User: A helix lysine, poised between an aspartate and a lysine of the antibody, marks this site on a BON domain-containing protein from Planctomycetia.

Target: MSLITLESSRACQALRGSALPALRKLSLQETEAVVVINGRVSSYYLKQLAQEAVMPALDGRELQNQVAVVREPAMYQS

Starting antibody Fv: VH: QVQLVESGGGLVQPGRSLRLSCAASGFTFSTSPMHWVRQVPGKGLEWVSGIYPYGGTTVYADFVKGRFTIARDNAKNSLFLQMNSLRAEDTALYYCAKEAGYYDYGNFGMDVWGQGTTVTVSS VL: AIQMTQSPSSLSASVGDRVTITCRTSQTSEGFLNWYQQKPGKAPKLLIYDANKLQSGVPSRFSGSGYGTDFTLTISSLQPEDFATYFCQQQYDLPWAFGQGTKVEIK

The two are predicted to dock like this:
């Protein structure tokens, strides 16, 4: 199954139209049967919000929320 | 050339209304989050409102309390702010700002600003 | 709403000095913290996004660091054109917020 371009799908637009940058940074892979959300967020709340943003655009497809929750990623020090 | 030009500012009495416009050019307006940010002369920046692409949400600062409405017209590359029930504390320079969208290589921040339009609310 | 506090409110420094400005948020903003420069009579200009990423066209003497609630903007060697006010801004949670600003004056 071919991946749908991010600009052309309702699911992609739902994610990219979010006010939250944490959601807009996530990646989306789609087939005719499945929508997969990937990426990293700092909380399960943000992971749930990503799912809620995409859910109305599933069009009968299965959702696989593969967003990883990473609580304290390494940051640069000055 | 990427550009934002605000208009519609002026002097108005408290309780009256004013509509600000922002004309955009040089970038894909329809995919960009857009914002209004205000600044009292000599003071800091205050976010007022944002509107997100793809029929996305409109969002407002708490002080707006339903008095302002943000809108966009993608066909005309235009952003608007309808300001009702104006108060003296709404006196400021109002900037139109473009937030970098996902298709702007992942930047997240207001990367293009206009020069602002002045709103003065006074008796 | 996330409260933003910058330190110091103003500072004076000489050309060539290393300048550090801090921004503290009242709750985590993760890495969703931007920095802007504003010169008198001009619109703000984005310098740093996502806490530590340099906007295109911004000189490499500017850098950002931090995660969570404590963030830093550094100018490694202050230049005469860096006279400006600097603002931090969080984009983690609504409503969006700016810090109160830090005015940098060159001696």
């Amino acid at each position: 199954m071919s991946l749908i371009t991010l600009e052309s799908s309702r699911a992609c637009q739902a994610l990219r139209g979010s006010a939250l940058p944490a959601l807009r940074k996530l990646s989306l892979q789609e087939t005719e049967a499945v929508v997969v959300i990937n990426g990293r967020v700092s909380s399960y709340y943000l992971k749930q919000l990503a799912q809620e943003a995409v859910m109305p655009a599933l069009d009968g497809r299965e959702l696989q929320n593969q967003v990883a929750v990473v609580r304290e990623p390494a940051m640069y020090q000055s | 050339q990427v550009q934002l030009v605000e208009s519609g500012g002026g002097l108005v009495q408290p309780g009256r209304s004013l509509r600000l416009s922002c004309a955009a050019s040089g970038f894909t307006f329809s995919t960009s989050p857009m914002h209004w940010v205000r600044q009292v002369p000599g003071k800091g920046l205050e976010w007022v409102s944002g509107i997100y692409p793809y029929g996305g949400t409109t969002v407002y600062a708490d002080f707006v309390k339903g008095r302002f409405t943000i809108a966009r017209d993608n066909a005309k590359n235009s952003l608007f702010l309808q300001m009702n029930s104006l108060r003296a504390e709404d006196t400021a320079l109002y900037y139109c700002a473009k937030e970098a969208g996902y298709y702007d290589y992942g930047n997240f921040g207001m990367d293009v600003w206009g020069q602002g339009t002045t709103v003065t609310v006074s008796s | 709403a996330i409260q933003m506090t910058q330190s110091p409110s103003s500072l004076s420094a000489s050309v060539g000095d290393r300048v550090t400005i801090t921004c503290r948020t009242s709750q985590t903003s993760e890495g969703f913290l931007n920095w802007y420069q504003q010169k008198p009579g001009k619109a703000p200009k984005l310098l740093i996004y996502d806490a530590n990423k340099l906007q295109s066209g911004v000189p490499s003497r500017f850098s950002g660091s931090g995660y969570g609630t404590d963030f830093t903007l550094t100018i490694s060697s202050l230049q005469p054109e860096d006279f400006a006010t600097y603002f931090c801004q969080q984009q983690y949670d609504l409503p969006w917020a700016f810090g109160q600003g830090t005015k940098v004056e060159i001696k």

How do they meet?

Advisor: All structures and outcomes here are computed, not measured. Numbering is sequential along each chain. That lysine, target Lys25, forms a salt bridge with light-chain Asp50, while target Arg24 pairs with heavy-chain Glu99. The antibody's aromatic rings cover much of target Arg16 through Ala22.

User: What does heavy-chain Y54L + light-chain W96L do?

Advisor: It is predicted to diminish binding. Originally, the CDR-H2 tyrosine rests against target Gln13 and Arg16, and the CDR-L3 tryptophan covers target Ala19 through Pro21. Leucines may cover too little, though the variant cannot be placed reliably.

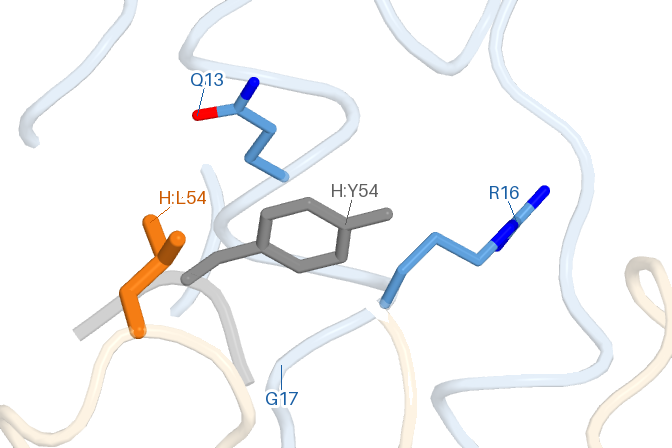
Heavy-chain Y54L overlaid on the earlier pose, old side chain gray and new orange, with target Gln13, Arg16 and Gly17 blue. Here and below, any dashes link polar atoms that lie close in one sampled model; the text counts only contacts that most of the models share.

User: And heavy-chain Y54N + Y102D?

Advisor: This variant is less likely to bind, by the model, and its placement is uncertain. Both tyrosines touch target Arg16 at the start, so small polar replacements plausibly sacrifice packing along its long side chain.

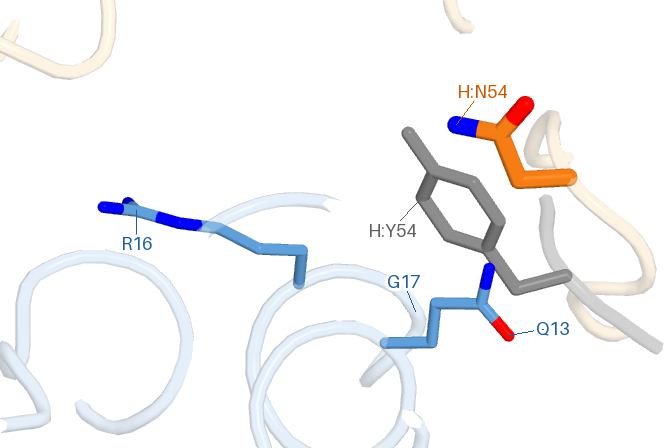
Heavy-chain Y54N beside target Gln13, Arg16 and Gly17.

User: What about heavy-chain Y52L + Y102R?

Advisor: It is predicted to diminish binding sharply. The changes remove rings from target Ser18 and Ala19, and from target Leu6 and Arg16. The new arginine might repel target Arg16, but no dependable structure shows this.

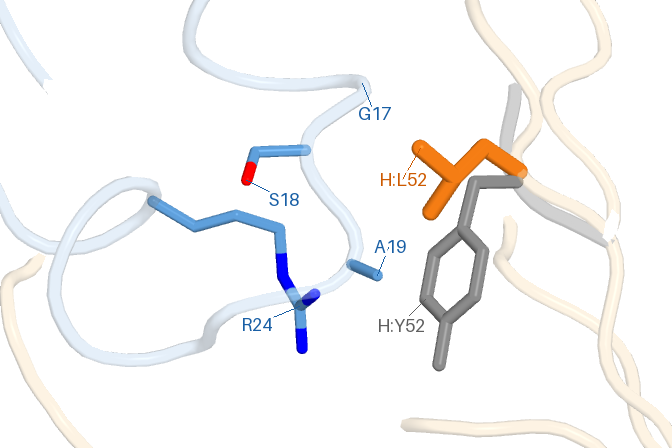
Heavy-chain Y52L overlaid on the earlier pose, near target Ser18 and Ala19.

User: How does heavy-chain Y52S + Y103D with light-chain D93E fare?

Advisor: By the model, it is far less likely to bind. Besides the ring against target Ser18 and Ala19, it gives up a CDR-H3 tyrosine hydrogen-bonded to the backbone of target Leu6 and Glu7. The original light-chain aspartate only grazes target Leu20. The new contacts are unresolved.

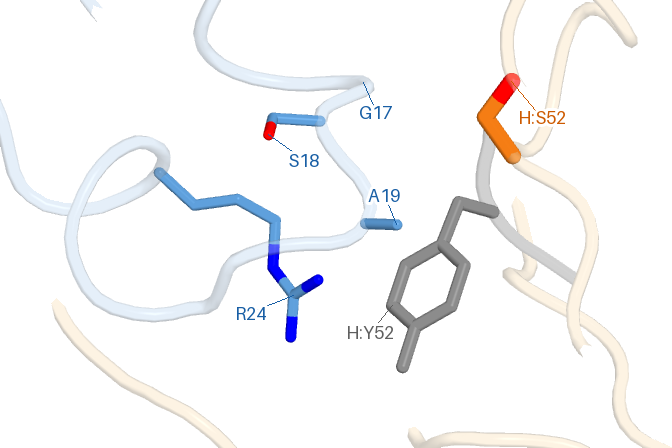
Heavy-chain Y52S beside target Ser18 and Ala19.

User: And heavy-chain Y52F + light-chain G31Y?

Advisor: This pair is predicted to boost binding and becomes the current lead. Phenylalanine, lacking the hydroxyl, keeps target Ser18 and Ala19 and adds Gly17 and Arg24. In CDR-L1, tyrosine reaches target Pro73 and Tyr76, where glycine has no lasting contact. Light-chain Asp50 also gains a backbone hydrogen bond with target Tyr76. Either change could be responsible.

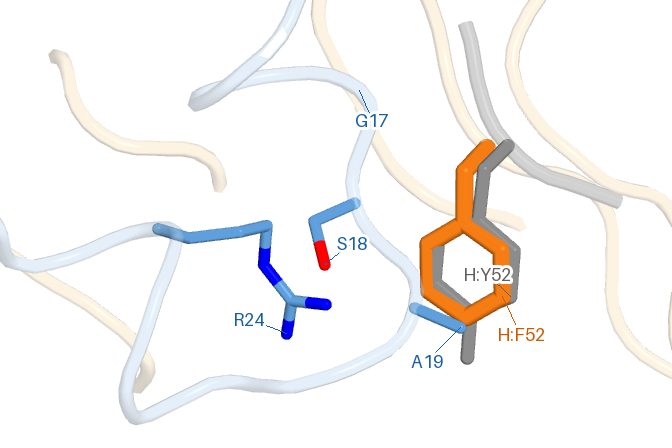
Heavy-chain Y52F with target Gly17, Ser18, Ala19 and Arg24.

User: What comes of heavy-chain Y103D with light-chain F32W + Y92T?

Advisor: Predicted binding is about unchanged, so the current lead stays. Aspartate loses the packing against target Glu7, tryptophan covers target Pro21, Ala22 and Lys25 just as phenylalanine does, and light-chain position 92 remains marginal. Both tyrosines seem dispensable here.

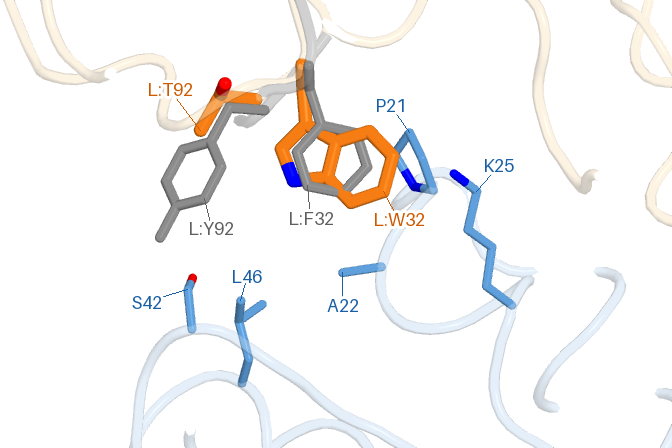
Light-chain F32W + Y92T with target Pro21, Ala22, Lys25 and Ser42.

User: And heavy-chain F52N with light-chain F32V + K53V?

Advisor: Binding is predicted to diminish greatly, with no trustworthy arrangement. The two phenylalanines cover much of target Gly17 through Lys25, while the lysine only brushes target Met75 and Tyr76. Lost hydrophobic coverage is the likelier cause.

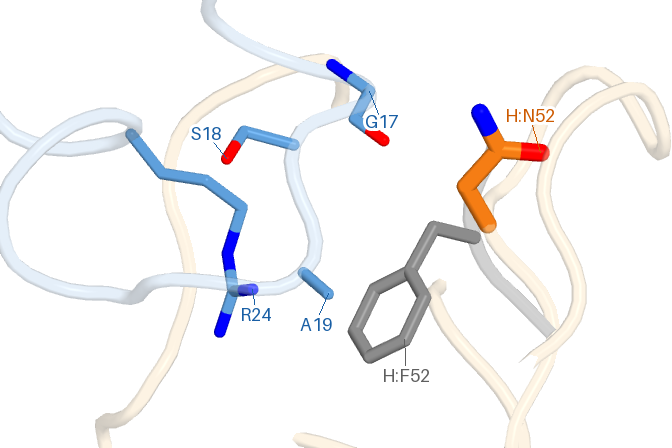
Heavy-chain F52N overlaid on the earlier pose, near target Ala19 and Arg24.

User: What about heavy-chain V59E with light-chain F32W + D93F?

Advisor: It is about as likely to bind as the current lead, by the model, and is not kept. Glutamate, like valine, hardly reaches target Ala19, and tryptophan again preserves the existing contacts. The new phenylalanine meets target Tyr45, but heavy-chain Phe52 leaves target Arg24, perhaps offsetting that gain.

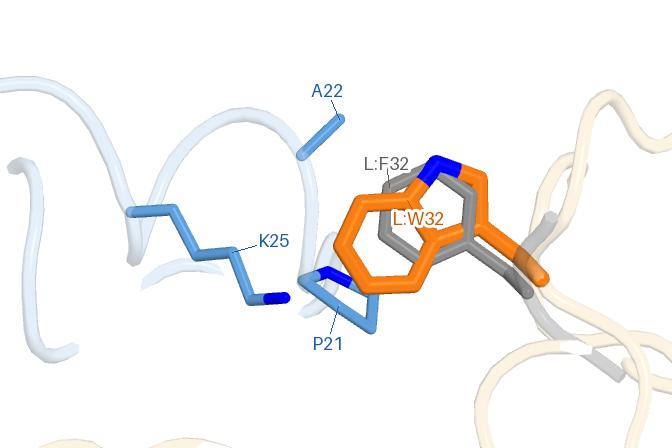
Light-chain F32W beside target Pro21, Ala22 and Lys25.

User: How does heavy-chain Y102I + F108I with light-chain Q91Y fare?

Advisor: It is predicted to boost binding greatly and becomes the current lead. Heavy-chain position 102 lets go of target Arg16, but heavy-chain Ile108 settles against target Pro21 and Arg24, replacing a ring that has lost steady contact. In CDR-L3, where glutamine skims target Pro21, tyrosine presses against it and hydrogen-bonds to target Lys25. New backbone hydrogen bonds involve target Lys25 and Met75. A closer fit around this helix probably outweighs the lost contacts, though no change is isolated.

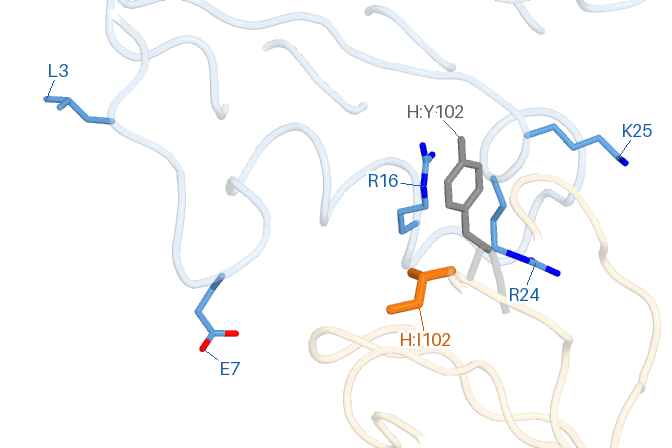
Heavy-chain Y102I with target Glu7, Arg16, Arg24 and Lys25.

User: And heavy-chain Y54Q + I108H with light-chain Y91I?

Advisor: The model makes this variant far less likely to bind and cannot place it reliably. It removes the ring against target Gln13 and Arg16, puts a more polar residue by target Pro21, and drops the hydroxyl bonded to target Lys25. Each could contribute.

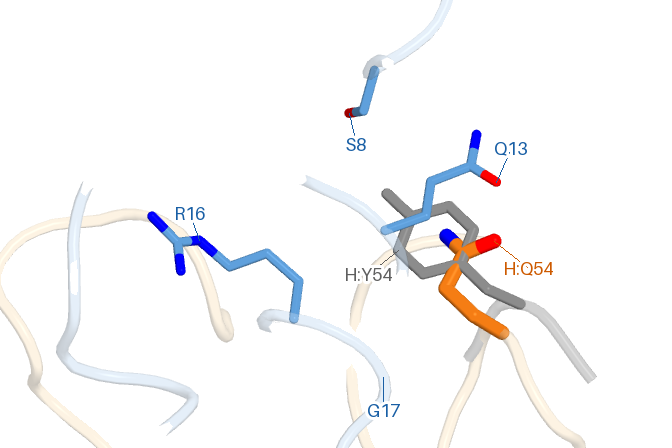
Heavy-chain Y54Q overlaid on the earlier pose, near target Gln13 and Arg16.

User: What does heavy-chain G56F do?

Advisor: This change is predicted to diminish binding. Glycine lightly touches target Gly17, whereas phenylalanine finds no steady partner, and light-chain Tyr91 loses its hydrogen bond to target Lys25. CDR-H2 may need glycine's smallness or flexibility here.

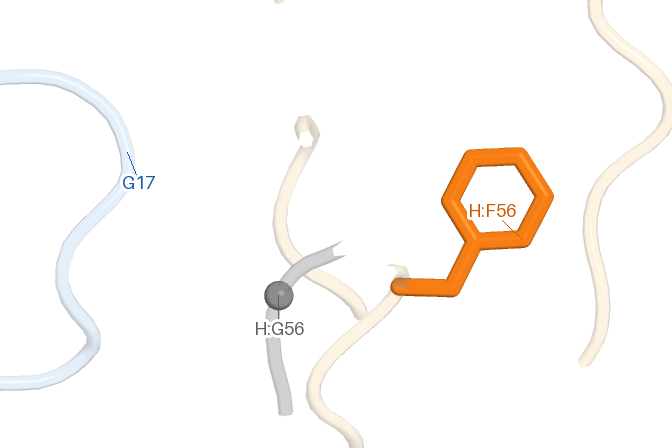
Heavy-chain G56F near target Gly17.

User: And heavy-chain F52L?

Advisor: It is more likely to bind, by the model, and becomes the current lead. Leucine retains target Gly17, Ala19 and Arg24 and regains Ser18, suggesting that a branched hydrophobe fits this turn better than a flat ring. The earlier decline with heavy-chain Y52L + Y102R may therefore reflect the arginine or the different surrounding residues.

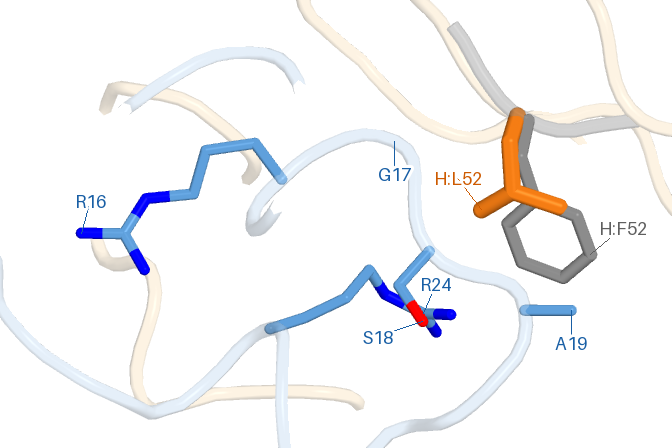
Heavy-chain F52L with target Gly17, Ser18, Ala19 and Arg24.

User: What about heavy-chain I108Q + light-chain Y91N?

Advisor: The pair is predicted to diminish binding. Glutamine gains a hydrogen bond to the backbone of target Pro21 but loses target Arg24. Asparagine scarcely reaches that proline and loses target Lys25. The new bond apparently cannot repay these losses.

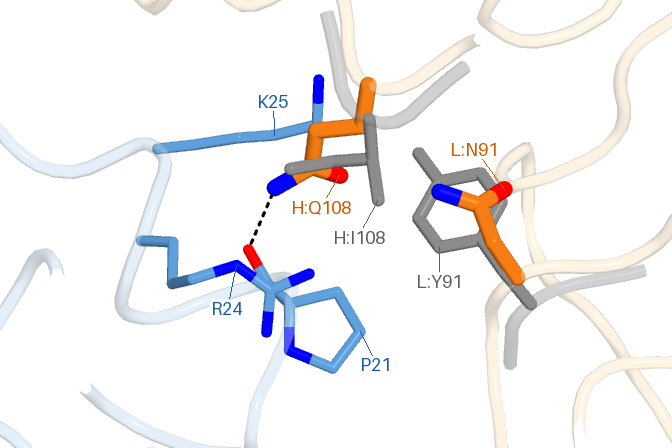
Heavy-chain I108Q + light-chain Y91N with target Pro21, Arg24 and Lys25.

User: And light-chain D50N + Y91D?

Advisor: Binding becomes far less likely, by the model. The changes remove both the salt bridge and the tyrosine holding target Lys25. Relocating the negative charge seems no substitute, although the new geometry is uncertain.

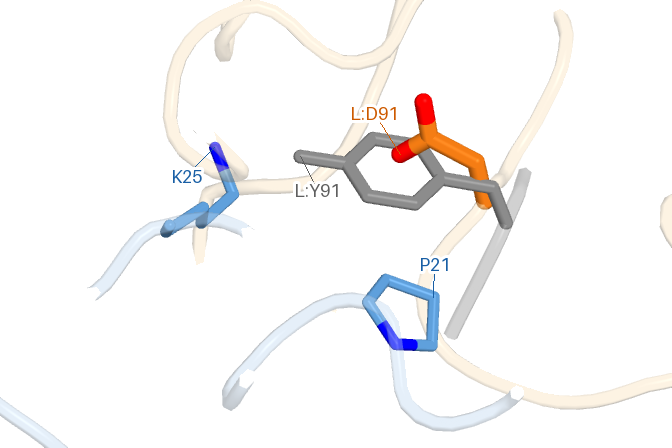
Light-chain Y91D overlaid on the earlier pose, near target Pro21 and Lys25.

User: How does heavy-chain T31H + light-chain D50F fare?

Advisor: It is predicted to diminish binding severely, leaving no reliable structure. The CDR-H1 threonine only grazes target Glu7, so losing the aspartate's salt bridge to target Lys25 is the more plausible cause.

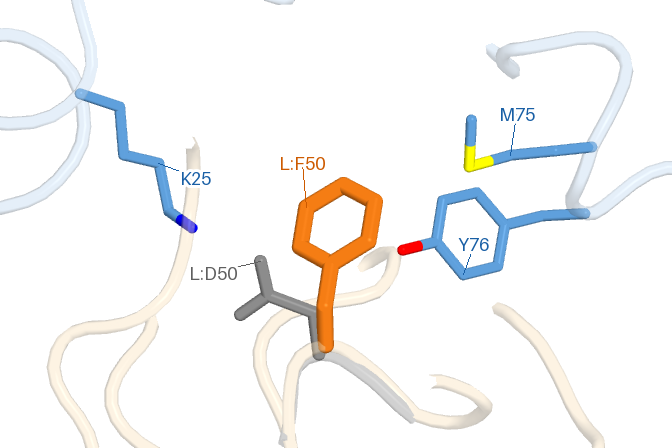
Light-chain D50F overlaid on the earlier pose, near target Lys25, Met75 and Tyr76.

User: Which design is best overall?

Advisor: The one carrying heavy-chain Y52L + Y102I + F108I and light-chain G31Y + Q91Y. By the model, it is far more likely to bind than the start, and its interface is confidently predicted.

Sequence: VH: QVQLVESGGGLVQPGRSLRLSCAASGFTFSTSPMHWVRQVPGKGLEWVSGILPYGGTTVYADFVKGRFTIARDNAKNSLFLQMNSLRAEDTALYYCAKEAGIYDYGNIGMDVWGQGTTVTVSS VL: AIQMTQSPSSLSASVGDRVTITCRTSQTSEYFLNWYQQKPGKAPKLLIYDANKLQSGVPSRFSGSGYGTDFTLTISSLQPEDFATYFCQQYYDLPWAFGQGTKVEIK

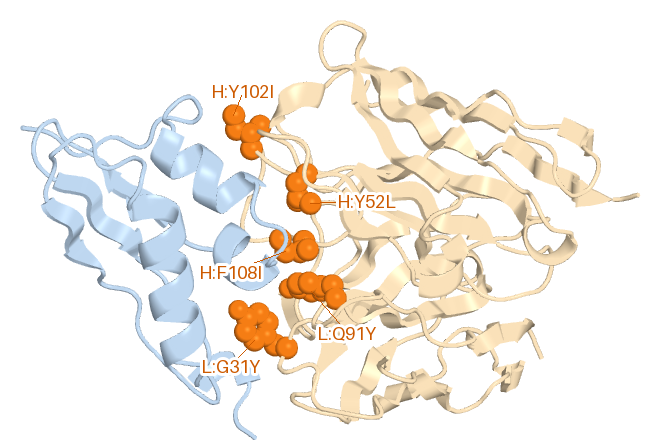
The final complex, target pale blue and antibody pale orange, with side chains that differ from the start as orange spheres.

User: What does this target want from a binder?

Advisor: The predictions favor acidic partners for its basic helix residues: light-chain Asp50 for target Lys25, and heavy-chain Glu99, never varied, for target Arg24. Around these and target Pro21, they favor aromatics at light-chain 32 and 91 and isoleucine at heavy-chain 108. On the flanks, they favor heavy-chain Leu52 against target Gly17 through Ala19, heavy-chain Tyr54 against target Gln13 and Arg16, and light-chain Tyr31 against target Pro73 and Tyr76.

Most of these preferences are inferred from combined changes. The predictions argue against small polar residues at the packing positions, bulk at heavy-chain Gly56, and removing the charge of light-chain Asp50.